Student: The target is a carboxypeptidase regulatory-like domain-containing protein: MRVSIAAVLTAFSLFLTGCGGGGDTPDLGKVYGKVTIDGNPAASVLVTYTPAAGGRQSIGETGPDGSYQLVYSSDNMGAIIGEHNVTISSIVELDPESADTMNPGSSVPKEYLDVTKTVTVDAGSNEIDLTYP

The starting antibody Fv, numbered sequentially along each chain, is: VH: EVQLQESGPSLVKPSQTLSLTCSVTGDSITKGPSSWIRKFPGNKLEYMGYIYNEDYDLYHPSLKSRISITRDTSKNQHYLQLSSVTTEDTATYYCANNGTIYWGEGTLVTVSA VL: DIVLTQSPATLSVTPGDSVSLSCRASQSVNGYLHWYQQKSHESPRLLIKYTNTLLSGIPSRFSGSGSGTDFTLSINSVETEDFGMYFCQQRYNFPYTFGGGTKLEIK

Predicted structure:
Amino acid sequence: MRVSIAAVLTAFSLFLTGCGGGGDTPDLGKVYGKVTIDGNPAASVLVTYTPAAGGRQSIGETGPDGSYQLVYSSDNMGAIIGEHNVTISSIVELDPESADTMNPGSSVPKEYLDVTKTVTVDAGSNEIDLTYP
Amino acid sequence: EVQLQESGPSLVKPSQTLSLTCSVTGDSITKGPSSWIRKFPGNKLEYMGYIYNEDYDLYHPSLKSRISITRDTSKNQHYLQLSSVTTEDTATYYCANNGTIYWGEGTLVTVSA
Amino acid sequence: DIVLTQSPATLSVTPGDSVSLSCRASQSVNGYLHWYQQKSHESPRLLIKYTNTLLSGIPSRFSGSGSGTDFTLSINSVETEDFGMYFCQQRYNFPYTFGGGTKLEIK
């Protein structure tokens, strides 16, 4: 299989000129909260909000106290107003045999990687805590 | 062991597009964000942006109109495109994976007429 | 953008000295503060994530502390391999930003 450099450059040029950015940013709500896993704050977790009705995802990374806030785009915080499917994943899970005792938010247990939570994002600020189980 | 290596031109003329490739071995690039960072003369570091997946990328606001980060998961590579370069884009360019845990060796790119 | 100010710009020490490097943020970064080391002709290496969590393989003489806007990287009994540049980075708000660096050099 060949990946043409010319094809990649063409896509980049169109993207960089902003031809696809038609000026309609959807209505967003700011989102923050905490992730807990088995009763403990979960650090180094990627939190992904996917709009149920379609549209761009929003992603946040949890900090040392399990807190997160969502980023929609380079210019906008938050997530599209409406229902979202929420999933979590681990950022630092590279080698299951490597013990990193200095990483307080270690891996997301496999049973929670397939869990999808449904939440609603309203206008304004939304505090949405995610608890696993 | 995870290894990253940047490749591409070391000299680019103003107004051209800078294109770099990051080749990753030792783990899949799909396990976390793939990002690019540059270091200007004088040791100033700038986080340029990242791609999480084909549906989500995020770029530094000052570069947003000129930057694209893409990936090819079958080749385990990700790519930086920076258009309309000026001499102010002269820097050492690094690729990084899984946040910024793994860094490439860096490649100096000079933008000069 | 969150500005990170590192001080001092240069710190000259003798091996065996203990040192502290400062990073101050223009607004709270809620503990999303990371420390990198970059030796001459090398790539940056992440030492500490989330204020005080050492990465695997980083010597225990390195430690991090702080909260809110004020953060410190401490090196207890500097060794010759520790000389180089140290950068802080915040990953609380995009764009993620780095401090201007502190050069740790031999006296």

Tutor: All the structures and binding effects we discuss are computed, not measured.

Student: How does heavy N98Y change affinity for the target?

Tutor: It probably leaves predicted affinity unchanged. Heavy N98, in CDR-H3, only grazes target I91 and V92. Tyrosine also reaches target L94, but just as lightly. The pose shifts and light F94 meets target S74, with no clear benefit, so the starting sequence remains the working design.

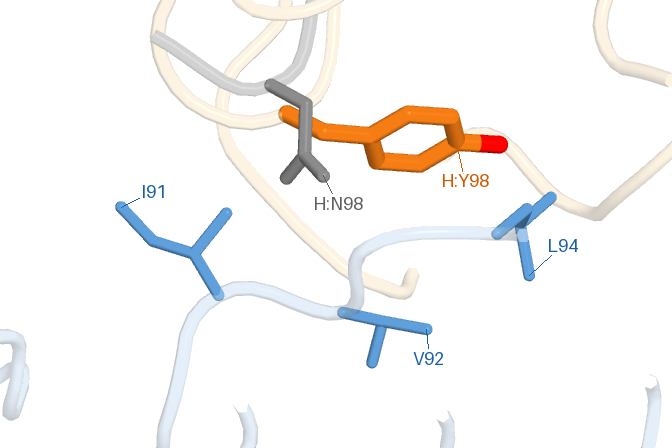
Heavy N98Y, with the old side chain in gray, the new one in orange, and target I91, V92 and L94 in blue. Throughout, dashed lines are the polar contacts of just the one model drawn; the description keeps to bonds found in a majority of the models.

Student: What does heavy N98D do to binding?

Tutor: Nothing notable; predicted binding holds steady. The pose moves, but aspartate skims target I91 and V92 as asparagine does. So loose a contact may explain why a charge is tolerated near these hydrophobic residues. The change is not kept.

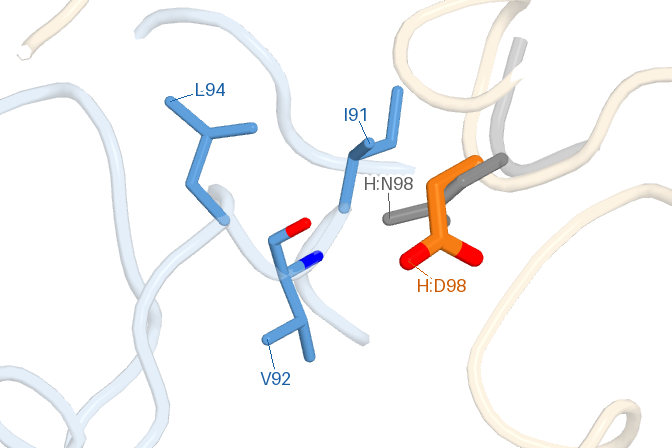
Heavy N98D beside target I91, V92 and L94.

Student: Does the variant with heavy D57S and light Y50F enhance binding?

Tutor: No, modelled binding is essentially unaltered. Heavy position 57, in CDR-H2, hydrogen-bonds to target R56 through its backbone, which serine can do too. In CDR-L2, phenylalanine lacks the hydroxyl of light Y50 and loses the hydrogen bonds to target S44, E61 and the T62 backbone. Its ring still lies against target S44, G63 and P64 in a shifted pose, suggesting that those bonds add little net benefit. Neither change is kept.

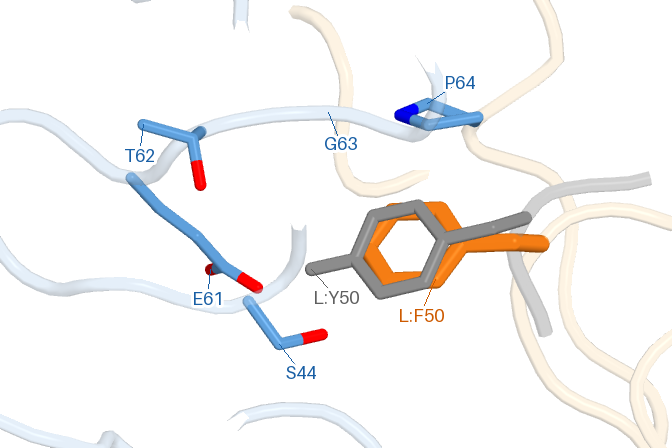
Light Y50F with target S44, E61, T62, G63 and P64.

Student: How do heavy D55H and N98I together change affinity?

Tutor: They probably leave it where it is, by the predictions. In CDR-H2, heavy D55 only brushes target R56 and Q57, whereas histidine rests against Q57. Isoleucine at heavy 98 keeps a faint contact with target V92 and loses the one with I91. The pose shifts, and the working design stays as it is.

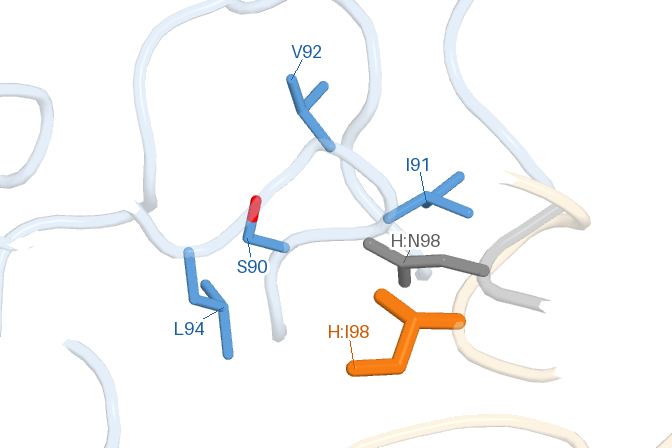
Heavy N98I near target S90, I91, V92 and L94.

Student: What does heavy S34W do to binding?

Tutor: It strengthens predicted binding. Direct contacts don't explain this, since neither serine nor tryptophan at this CDR-H1 position touches the target consistently here. The pose does shift, so the bulky ring may alter how the loops sit on the target. Heavy W34 joins the working design.

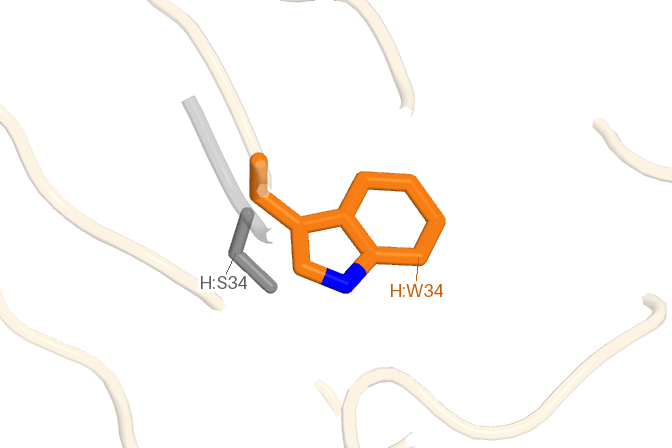
Heavy S34W, with no target residue close enough to be drawn.

Student: With heavy W34 in place, does the heavy N98Y variant enhance binding?

Tutor: Yes, it is predicted to, and it is carried forward. In the new pose, heavy N98 sits against target I91 and hydrogen-bonds to its backbone. Tyrosine keeps the packing and trades that bond for one to target E61. The same change is neutral in the starting design, so W34 seems to bring this position to where a long aromatic side chain is useful.

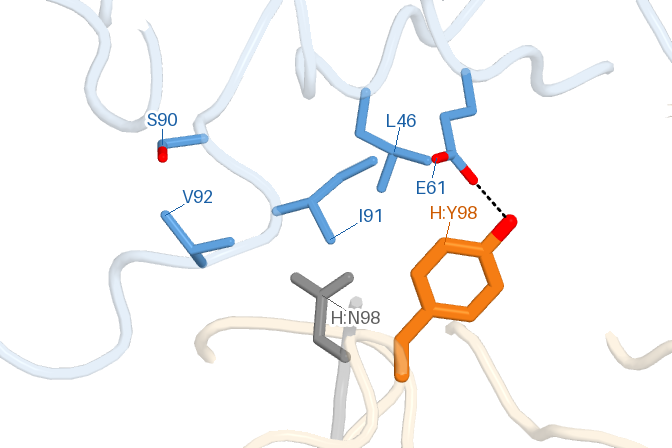
Heavy N98Y among target L46, E61, S90, I91 and V92.

Student: How does heavy D55L change affinity?

Tutor: Computed affinity probably stays the same. Leucine settles against target Q57, where aspartate only skims R56 and Q57. Meanwhile target S74 gains a contact with light F94 and loses its hydrogen bond to the heavy Y59 backbone. These small exchanges may cancel, and the change is dropped.

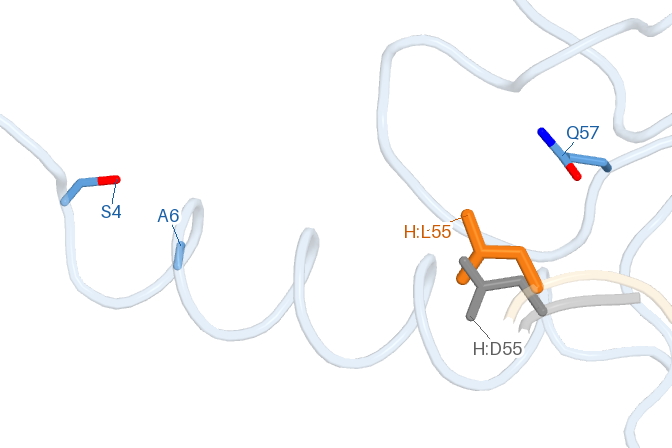
Heavy D55L with target S4, A6 and Q57.

Student: What do heavy E54D and D55R do to binding?

Tutor: They strengthen it in the model, and both are kept. Heavy position 54 makes no lasting target contact with either residue. Heavy R55, however, hydrogen-bonds to the backbones of target P51 and G55, lies along Q57, and pairs with it backbone to backbone. Arginine is long and rich in hydrogen-bond donors, which suits a loop's exposed carbonyls. The pose shifts, and target S74 again swaps heavy Y59 for light F94. Arginine has the visible contacts, but this variant cannot separate the two changes.

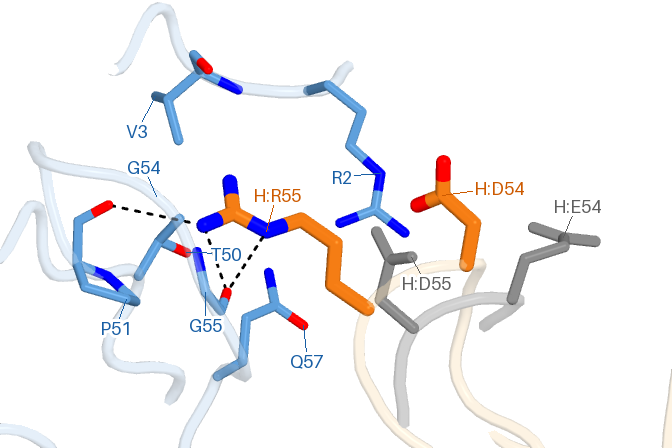
Heavy D55R and E54D near target T50, P51, G54, G55 and Q57.

Student: Does the variant with heavy R55L and I101V enhance binding?

Tutor: No, expected binding is about the same. Leucine stays against target Q57 but gives up the arginine's hydrogen bonds. In CDR-H3, valine meets target V92, whereas heavy I101 has no stable contact. A loss and a gain may offset each other, or both may be small. The working design retains heavy R55 and I101.

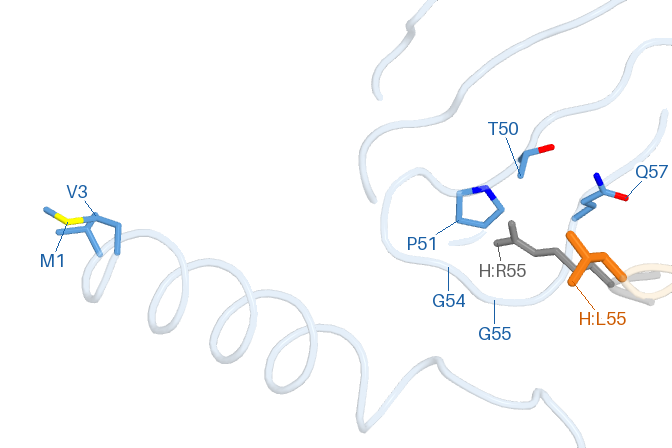
Heavy R55L near target T50, P51, G54, G55 and Q57.

Student: How do heavy Y50F and I101V change affinity?

Tutor: They probably raise it, according to the predictions, and both enter the working design. Heavy Y50, in CDR-H2, hardly reaches target I59, while phenylalanine presses against it. Heavy V101 again meets target V92. Both contacts pair nonpolar side chains, a plausible source of the gain, though neither change is tested alone. Light F94 leaves target S74, and heavy Y98 loses its hydrogen bond to target E61, so that bond appears dispensable.

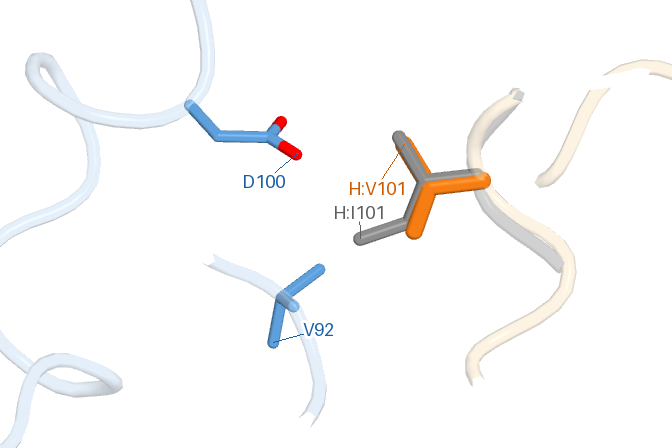
Heavy I101V with target V92 and D100, the old binder laid onto the new pose.

Student: What do heavy F50G and Y98T do to binding?

Tutor: They weaken predicted binding greatly, and are not kept. Glycine has no side chain to cover target I59, and threonine scarcely reaches target I91. Heavy Y52 also loses its packing and hydrogen bond with target T48, and heavy R55 its bond to the target P51 backbone. Hydrogen bonds form from heavy Y59 to target S74 and from light Y92 and N93 to target Q69, but they don't compensate. Stripping both rings from hydrophobic partners is the likely cause, with each one's share unknown.

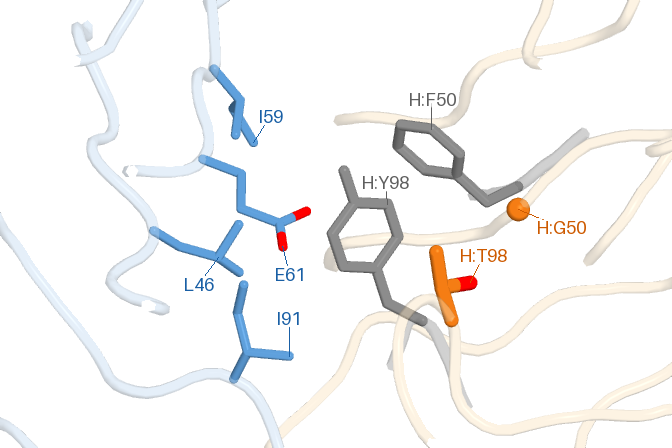
Heavy Y98T and F50G with target L46, I59, E61 and I91.

Student: Does the variant with heavy G99S and light Y32L enhance binding?

Tutor: No, computed binding is much the same. In CDR-H3, heavy G99 grazes target I91, and serine adds only a faint touch on V92. In CDR-L1, leucine loses the hydrogen bonds of light Y32 to the backbones of target E61, G63 and S67, along with its T62 contact, but stays against E61 and G63. Other contacts rearrange: for instance, light S56 gains a hydrogen bond to target S98, while heavy R55 loses its bond to target P51. The exchanges may balance out, and neither change is kept.

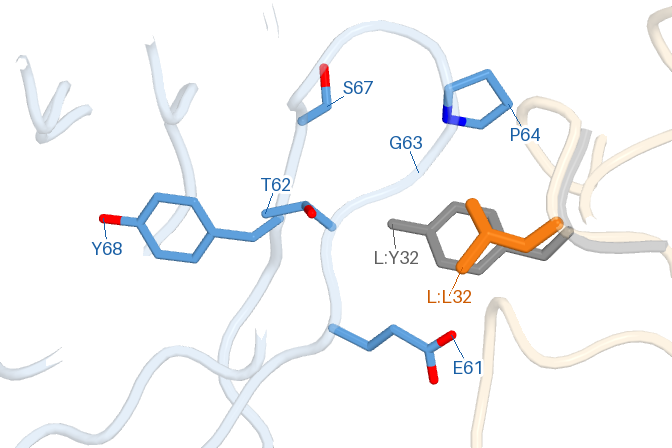
Light Y32L beside target E61, T62, G63, P64, S67 and Y68.

Student: How do heavy N53Y and V101R change affinity?

Tutor: They probably lower it, and the predicted drop is large. Heavy N53, in CDR-H2, hydrogen-bonds to target Q57, whereas tyrosine finds no steady partner. Nearby, heavy Y52 loses its bond to target T48 and its packing with I59, and heavy R55 loses its bond to target P51. Arginine at heavy 101 keeps the target V92 contact and adds a salt bridge to E93, while heavy V2 and N97 gain contacts with target L94 and I91. Disruption of CDR-H2 seems to outweigh those gains, though either change could cause it. Both are discarded.

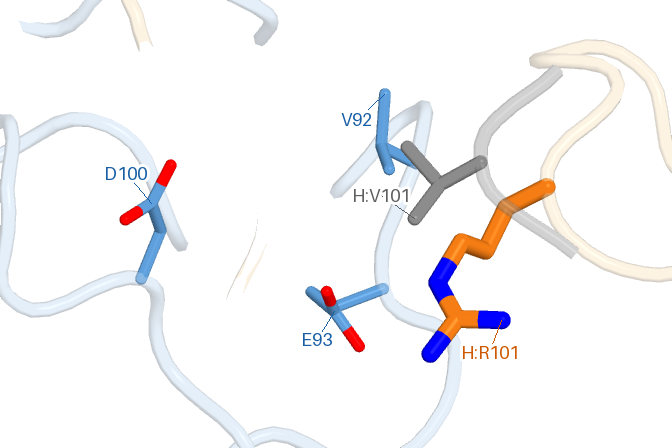
Heavy V101R with target V92, E93 and D100.

Student: What do heavy Y52S and Y56M do to binding?

Tutor: They weaken modelled binding. Heavy Y52 covers target L46, T48 and I59 and hydrogen-bonds to T48, while serine merely brushes Q57 and I59. Methionine at heavy 56 holds on to target R56, Q57 and I59, but loses S58, Y72 and the bond to the V71 backbone. Heavy Y98 picks up target L46 and I59, apparently too little to replace these broad CDR-H2 rings and their hydroxyls. The working design keeps both tyrosines.

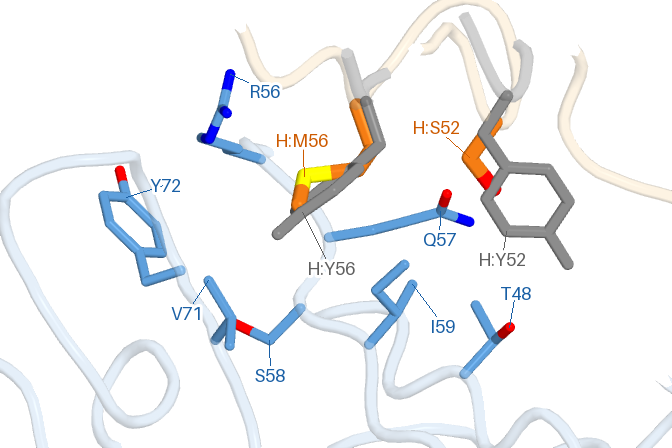
Heavy Y56M and Y52S with target T48, R56, Q57, S58, I59, V71 and Y72.

Student: Which design is best overall?

Tutor: The working design with heavy S34W, Y50F, E54D, D55R, N98Y and I101V, and an unchanged light chain. It is predicted to bind far better than the start, and its interface is modelled with confidence.

Its sequence is: VH: EVQLQESGPSLVKPSQTLSLTCSVTGDSITKGPWSWIRKFPGNKLEYMGFIYNDRYDLYHPSLKSRISITRDTSKNQHYLQLSSVTTEDTATYYCANYGTVYWGEGTLVTVSA VL: DIVLTQSPATLSVTPGDSVSLSCRASQSVNGYLHWYQQKSHESPRLLIKYTNTLLSGIPSRFSGSGSGTDFTLSINSVETEDFGMYFCQQRYNFPYTFGGGTKLEIK

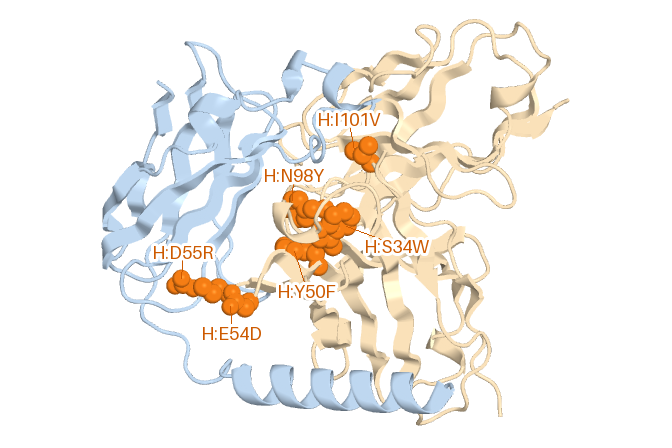
The whole final complex, with the target in pale blue, the binder in pale orange, and side chains that differ from the start as orange spheres.

Student: What does this target want from a binder?

Tutor: The predictions favor aromatic and nonpolar cover for its hydrophobic residues. Heavy P33, F50 and Y52 cover the strand surface around target L46, T48 and I59. Heavy Y98 meets target I91, heavy V101 meets V92, and heavy Y102 meets L94, as does heavy W34 in the final complex.

They also favor hydrogen-bonding partners around target R56 and Q57: a small amide at heavy 53, a long donor such as arginine at heavy 55, and a tyrosine at heavy 56 that reaches the target V71 backbone. Opposite charges pair heavy D57 with target R56, heavy K64 with target D75, and light R91 with target E61, although the last two are never varied. Light Y32 and Y50 lie around target G63, where the variants tried tolerate losing hydrogen bonds while some packing remains.

The predictions disfavor removing the rings at heavy 50 and 98, or at heavy 52 and 56, and combining a bulky heavy 53 with arginine at heavy 101. Each warning rests on paired changes, but in all of them heavy Y52 or its replacement loses its grip on the target's strands, and new contacts elsewhere fail to restore predicted binding.